Designing a nanobody against a Rap1a immunity protein domain

The site on this Rap1a immunity protein domain-containing protein from Pseudooceanicola poses a chemical problem: its largely helical surface mixes greasy side chains with charged ones. A binder has to cover the former without cutting the latter off from water or polar partners. All structures and binding effects here are computed predictions, not experimental findings.

Target sequence: MCLRYGICGALLTAALALPASAGSRVYAGDEAAALRCAAEFSYSAHVLSRQGLMSDHHRQVATKTTYYLLEHHVSGSFEDKLGAYEGVLAGMPLDDPDRVRASVLRMAECEKRFLQQRP

Starting nanobody: QVQLQESGGGLVQAGGSLRLSCAASGSIPSDGITGWYRQAPGKQRELLASIASGGGTLYADSVKDRFTISRDNAKNTVYLQINSLKPEDTAVYYCNSLARGRGFSTDEYWGQGTQVTVSS

Numbering runs sequentially along each chain, not by an antibody scheme. Residues belong to the nanobody unless assigned to the target. Each mutant is compared with the parent sequence, meaning the best design so far.

Problem. What does Ala52→Ser + Arg100→Phe do to the starting design?

Solution. It comes out ahead in the prediction and becomes the parent sequence. In CDR3, Arg100 only grazes the target's His58 and Val104, whereas Phe100 rests against that valine, plausibly a better match for a nonpolar surface. In CDR2, Ser52 keeps alanine's contact with the target's Leu53. Framework Tyr37 loses the target's Arg101, which gains a salt bridge to the nanobody's Glu108. Neither swap can be credited alone.

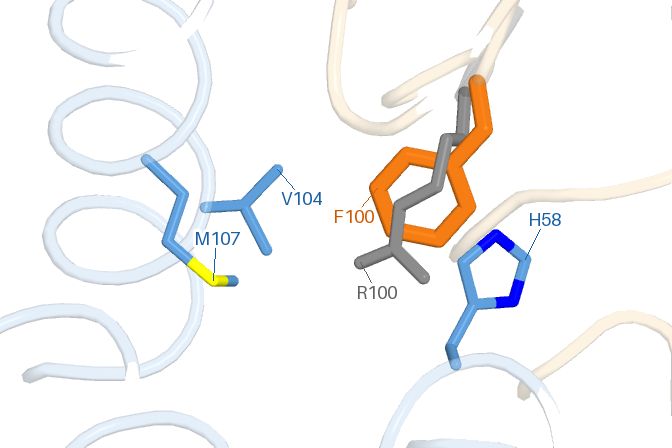
Arg100→Phe beside the target's His58, Val104 and Met107, with the old side chain gray, the new one orange and target residues blue. Each close-up shows one of several predicted models, with close polar atoms joined by dashes; the text follows the consensus of the predictions, so the two can differ.

Problem. How does Gly56→Asn + Leu58→Ser, both in CDR2, fare?

Solution. The prediction puts it far behind. Asn56 hydrogen-bonds to the backbone of the target's Gly52, and Ser58 to the target's Gln51. However, serine gives up leucine's contact with the target's Leu53, and Phe104 loses the target's Met54 and Glu111. The new polar bonds apparently cannot repay these losses.

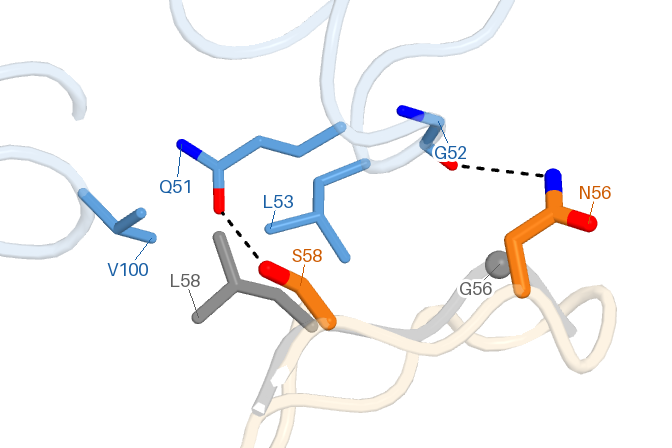
Gly56→Asn + Leu58→Ser near the target's Gln51, Gly52 and Leu53.

Problem. What follows from Leu58→Phe + Arg102→Leu?

Solution. This mutant falls far behind in the prediction. Phe58 touches the target's Gln51 and Leu53, as leucine does. In CDR3, Leu102 trades arginine's faint contact with the target's Glu111 for a backbone hydrogen bond to the target's His57, while Phe104 stops packing against Glu111. These modest shifts do not explain so large a drop.

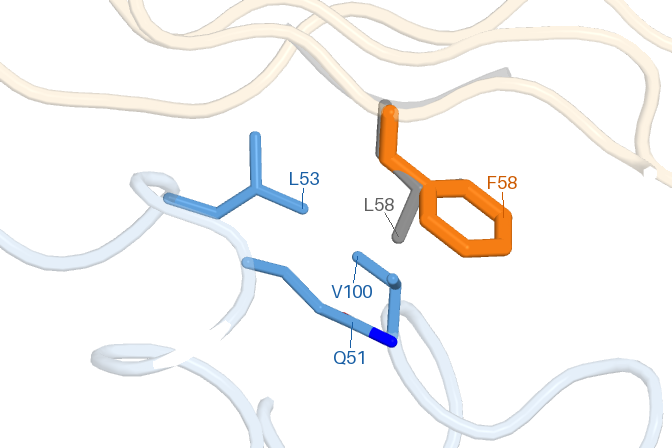
Leu58→Phe with the target's Gln51, Leu53 and Val100.

Problem. Where does Leu58→Ile + Thr106→Val land?

Solution. It comes out about level in the prediction, so the parent sequence stays. Ile58 keeps leucine's partners and adds the target's Pro97. In CDR3, Val106 keeps the target's Val104 and adds its Ala108. Meanwhile Leu98 loses the target's Leu105 and Phe104 the target's Met54, so gains and losses may cancel.

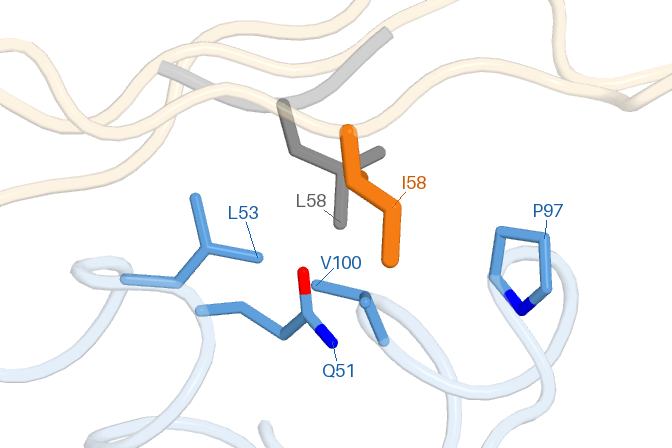
Leu58→Ile among the target's Gln51, Leu53, Pro97 and Val100.

Problem. What happens with Ser105→His + Glu108→Lys in CDR3?

Solution. It comes out far behind, with no dependable predicted binding arrangement. Ser105 only brushes the target's Glu111, but Glu108 forms the salt bridge with the target's Arg101. Lysine would replace that attraction with repulsion, a likely contributor.

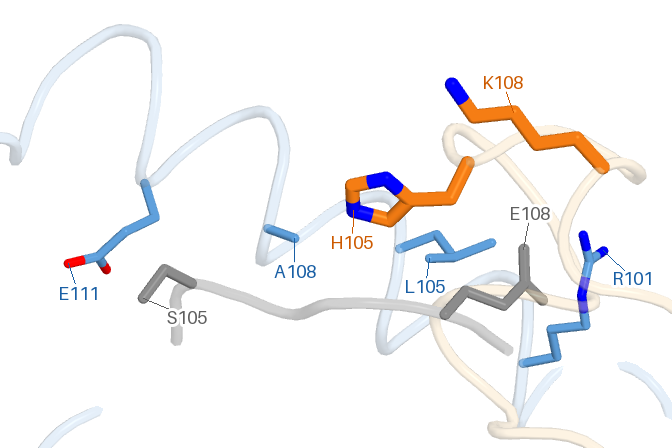
Ser105→His + Glu108→Lys laid onto the parent's pose, near the target's Arg101, Leu105 and Glu111.

Problem. How does Phe104→Tyr + Thr106→Tyr compare?

Solution. The mutant comes out behind in the prediction. Phe104 sits among the target's Phe41, Met54, His58, Val61, Ala62, Met107 and Glu111. Tyr104 keeps all but Met54 and hydrogen-bonds to the backbone of the target's His58 and Ala62. Tyr106 extends to the target's Leu105 and Ala108, while Leu98 loses that leucine. Burying a hydroxyl in a mostly greasy pocket may cost more than its bonds return, though either tyrosine could be responsible.

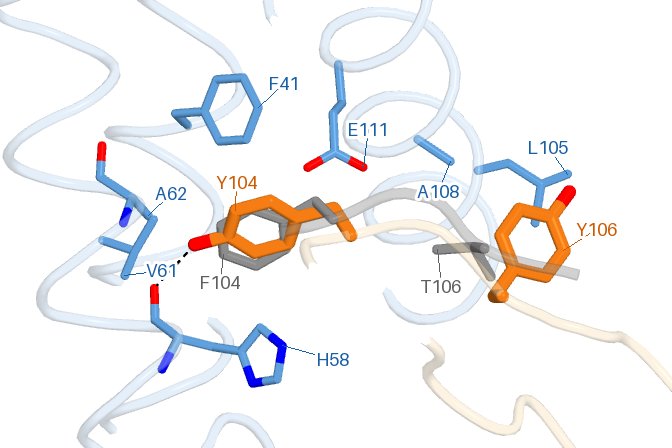
Phe104→Tyr + Thr106→Tyr against the target's Phe41, His58, Ala62, Leu105 and Ala108.

Problem. What is the effect of Asp31→Gly + Thr106→Pro?

Solution. The prediction leaves it far behind and cannot place it reliably. Glycine removes the CDR1 side chain that hydrogen-bonds to the target's His58. Proline, replacing a threonine that lies against the target's Val104, restricts the backbone and may distort CDR3.

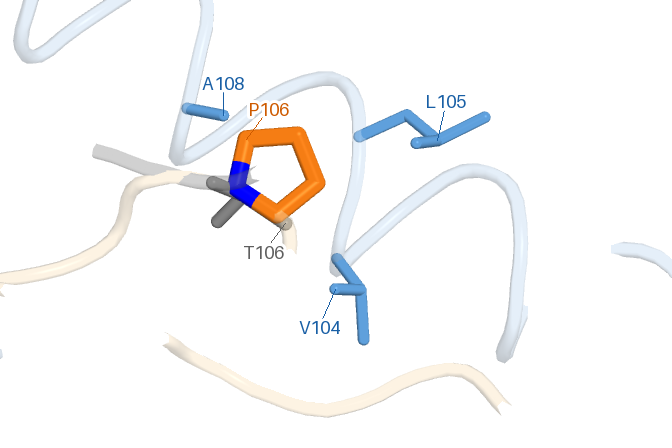
Thr106→Pro by the target's Val104, Leu105 and Ala108.

Problem. How does Asn96→Thr + Ser105→Asp perform?

Solution. It ends up far behind in the prediction, its position on the target uncertain. The original CDR3 residues make only glancing contacts, Asn96 with the target's Arg101 and Ser105 with the target's Glu111. Aspartate may repel that glutamate, and threonine could disturb the loop's base.

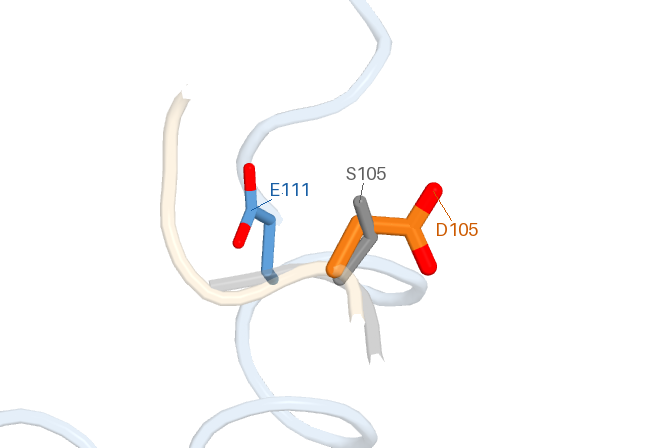
Ser105→Asp next to the target's Glu111.

Problem. What does Leu58→Gly + Phe104→Arg bring?

Solution. This pair comes out far behind, and no convincing complex is predicted. Glycine removes the side chain covering the target's Leu53, while arginine brings charge to the largely nonpolar pocket around the target's Phe41. Both changes plausibly hurt.

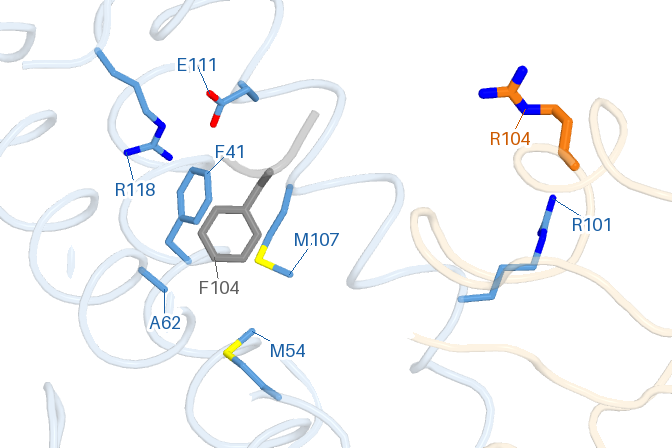
Phe104→Arg laid onto the parent's pose, among the target's Phe41, Met54, Met107 and Glu111.

Problem. Where does Phe100→Leu + Phe104→Val stand?

Solution. Far behind in the prediction, without a settled pose. Both swaps keep hydrophobic character but remove rings, one from the target's Val104 and one from the pocket. Valine is probably too short to fill the space Phe104 occupies, suggesting that size matters as well as greasiness.

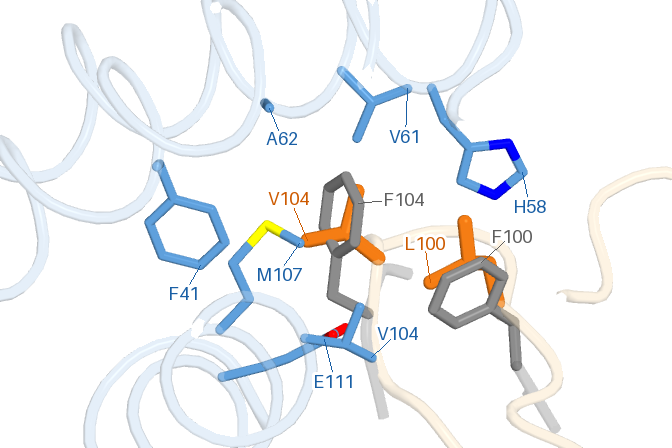
Phe100→Leu + Phe104→Val with the target's Phe41, Val61, Val104 and Met107.

Problem. What comes of Asp31→Tyr + Ser52→Thr?

Solution. The mutant trails far behind in the prediction and finds no trustworthy fit. Tyrosine puts a bulky ring where aspartate bonds to the target's His58, and threonine adds a branch beside the target's Leu53. Crowding is possible at either place.

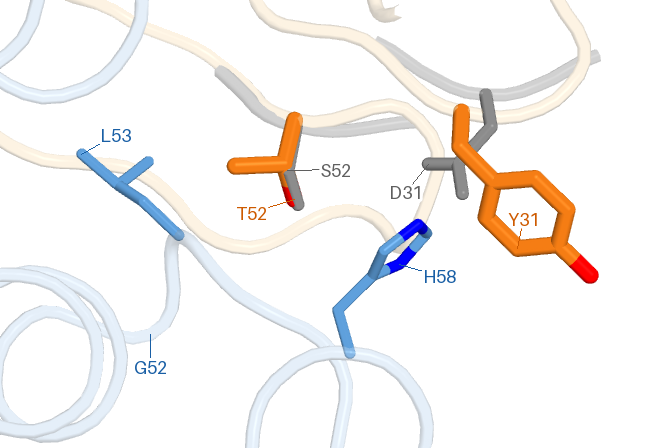
Asp31→Tyr + Ser52→Thr laid onto the parent's pose, near the target's Gly52, Leu53 and His58.

Problem. How does Ser52→Arg + Leu58→Phe turn out?

Solution. In the prediction it comes out far behind. Arg52 extends from the target's Leu53 to its Met54 and Ser55 and bonds to its Gly52 backbone. Yet Phe58 lacks leucine's contact with Leu53, and Leu98 loses the target's Leu105. Both Phe58 mutants fare badly, hinting that a ring fits poorly there.

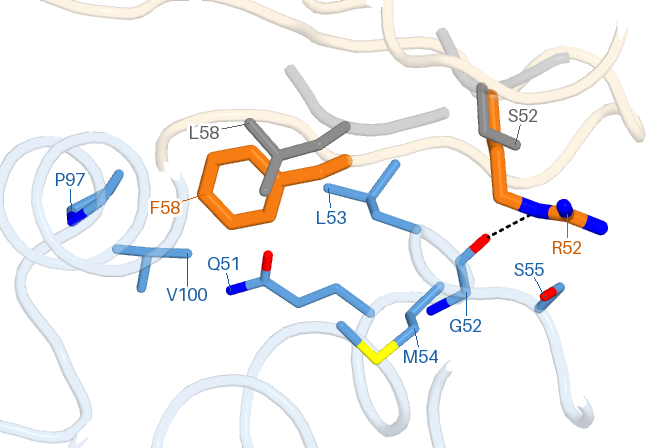
Ser52→Arg + Leu58→Phe along the target's Gln51, Gly52, Leu53, Met54 and Ser55.

Problem. What results from Asn96→Tyr + Thr106→Ser?

Solution. It drops far behind in the prediction, with no reliable docking. Tyrosine adds bulk where asparagine just reaches the target's Arg101, and serine removes a methyl group beside the target's Val104. Either could unsettle CDR3.

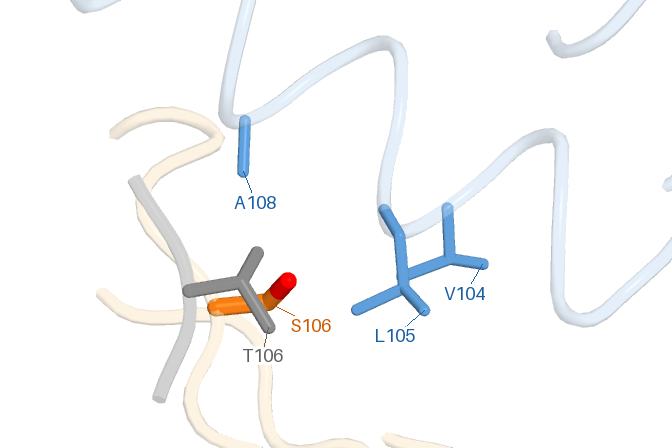
Thr106→Ser facing the target's Val104, Leu105 and Ala108.

Problem. How does Ser52→Ile + Arg102→Tyr measure up?

Solution. The prediction places it far behind, with the complex unresolved. Isoleucine might seem to suit the target's Leu53, but every enlargement of Ser52 accompanies a large drop, so space may be tight. Tyrosine also removes a positive charge near the target's Glu111.

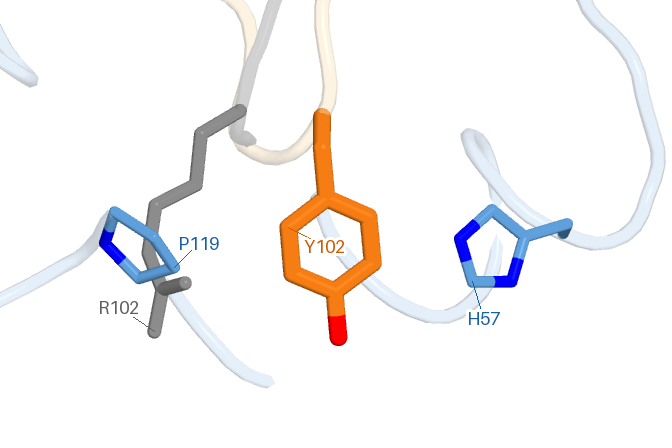
Arg102→Tyr near the target's His57 and Pro119.

Problem. What does Gly32→Asn + Thr106→Val do?

Solution. It comes out ahead in the prediction and becomes the parent sequence. Valine replaces threonine's hydroxyl with a methyl and touches the target's Ala108 as well as its Val104, a sensible match for that nonpolar patch. Neither glycine nor asparagine at CDR1 position 32 contacts the target steadily, and Asp31 loses its bond to the target's His58. Since Val106 paired with Ile58 only draws level, valine cannot take sole credit.

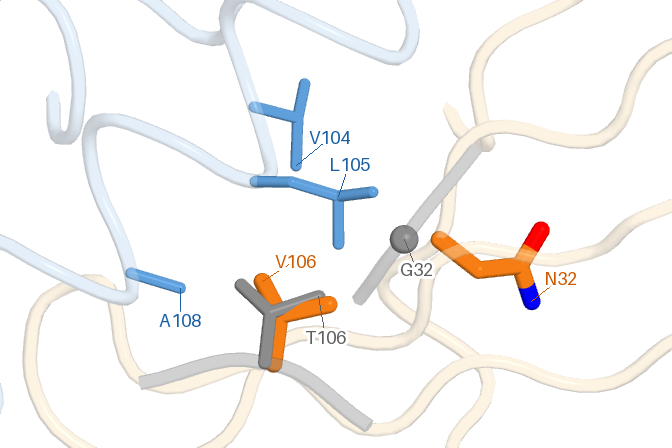
Gly32→Asn + Thr106→Val, with the target's Val104, Leu105 and Ala108.

Problem. How does Thr57→Tyr + Leu98→Val fare?

Solution. It runs about even in the prediction and is not carried forward. In CDR2, Tyr57 only skims the target's Gln51 and Leu53, like threonine. In CDR3, the shorter Val98 keeps the target's Val104 but loses its Arg101 and Leu105. Asp31 regains its bond to the target's His58 and Ile33 touches the target's Val100, perhaps compensating.

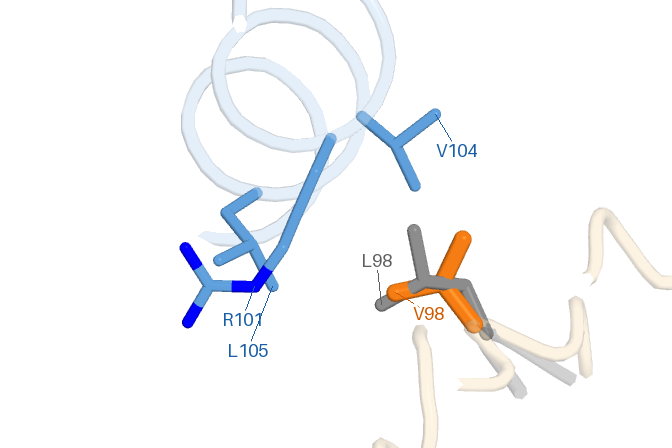
Leu98→Val beside the target's Arg101, Val104 and Leu105.

The best design carries Gly32→Asn + Ala52→Ser + Arg100→Phe + Thr106→Val. It comes out far ahead of the start in the prediction, with a confidently modelled interface.

Final sequence: QVQLQESGGGLVQAGGSLRLSCAASGSIPSDNITGWYRQAPGKQRELLASISSGGGTLYADSVKDRFTISRDNAKNTVYLQINSLKPEDTAVYYCNSLAFGRGFSVDEYWGQGTQVTVSS

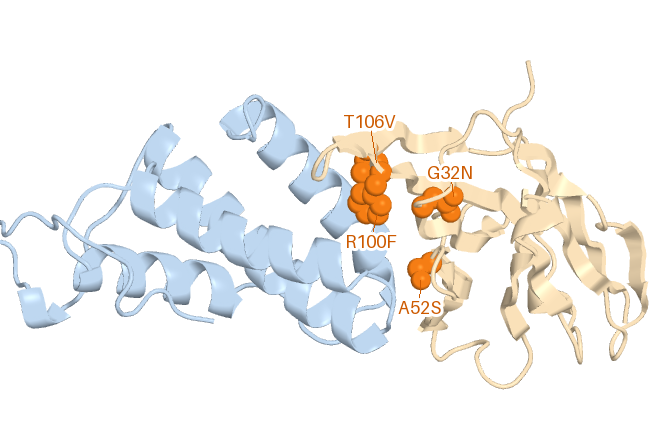
The final complex, with the target pale blue, the nanobody pale orange and side chains that differ from the start as orange spheres.

Because swaps come in pairs, preferences at single positions remain inferences. The predictions favor phenylalanine at 104, filling the pocket lined by the target's Phe41, His58, Val61, Ala62 and Met107. Nonpolar side chains at 98, 100 and 106 cover the target's Val104 and its neighbors, while an acidic Glu108 pairs with the target's Arg101. Around the target's Leu53, they favor a small serine at 52 and leucine or isoleucine at 58.

The predictions argue against shrinking Phe104 or making it more polar, reversing the charge at 108, enlarging Ser52, and putting a ring or a tiny residue at 58. Replacements of Asp31, Asn96, Arg102 and Ser105 appear only in mutants that fall far behind, so these deserve caution too. Overall, this target is predicted to reward well-fitted nonpolar packing more than extra hydrogen bonds.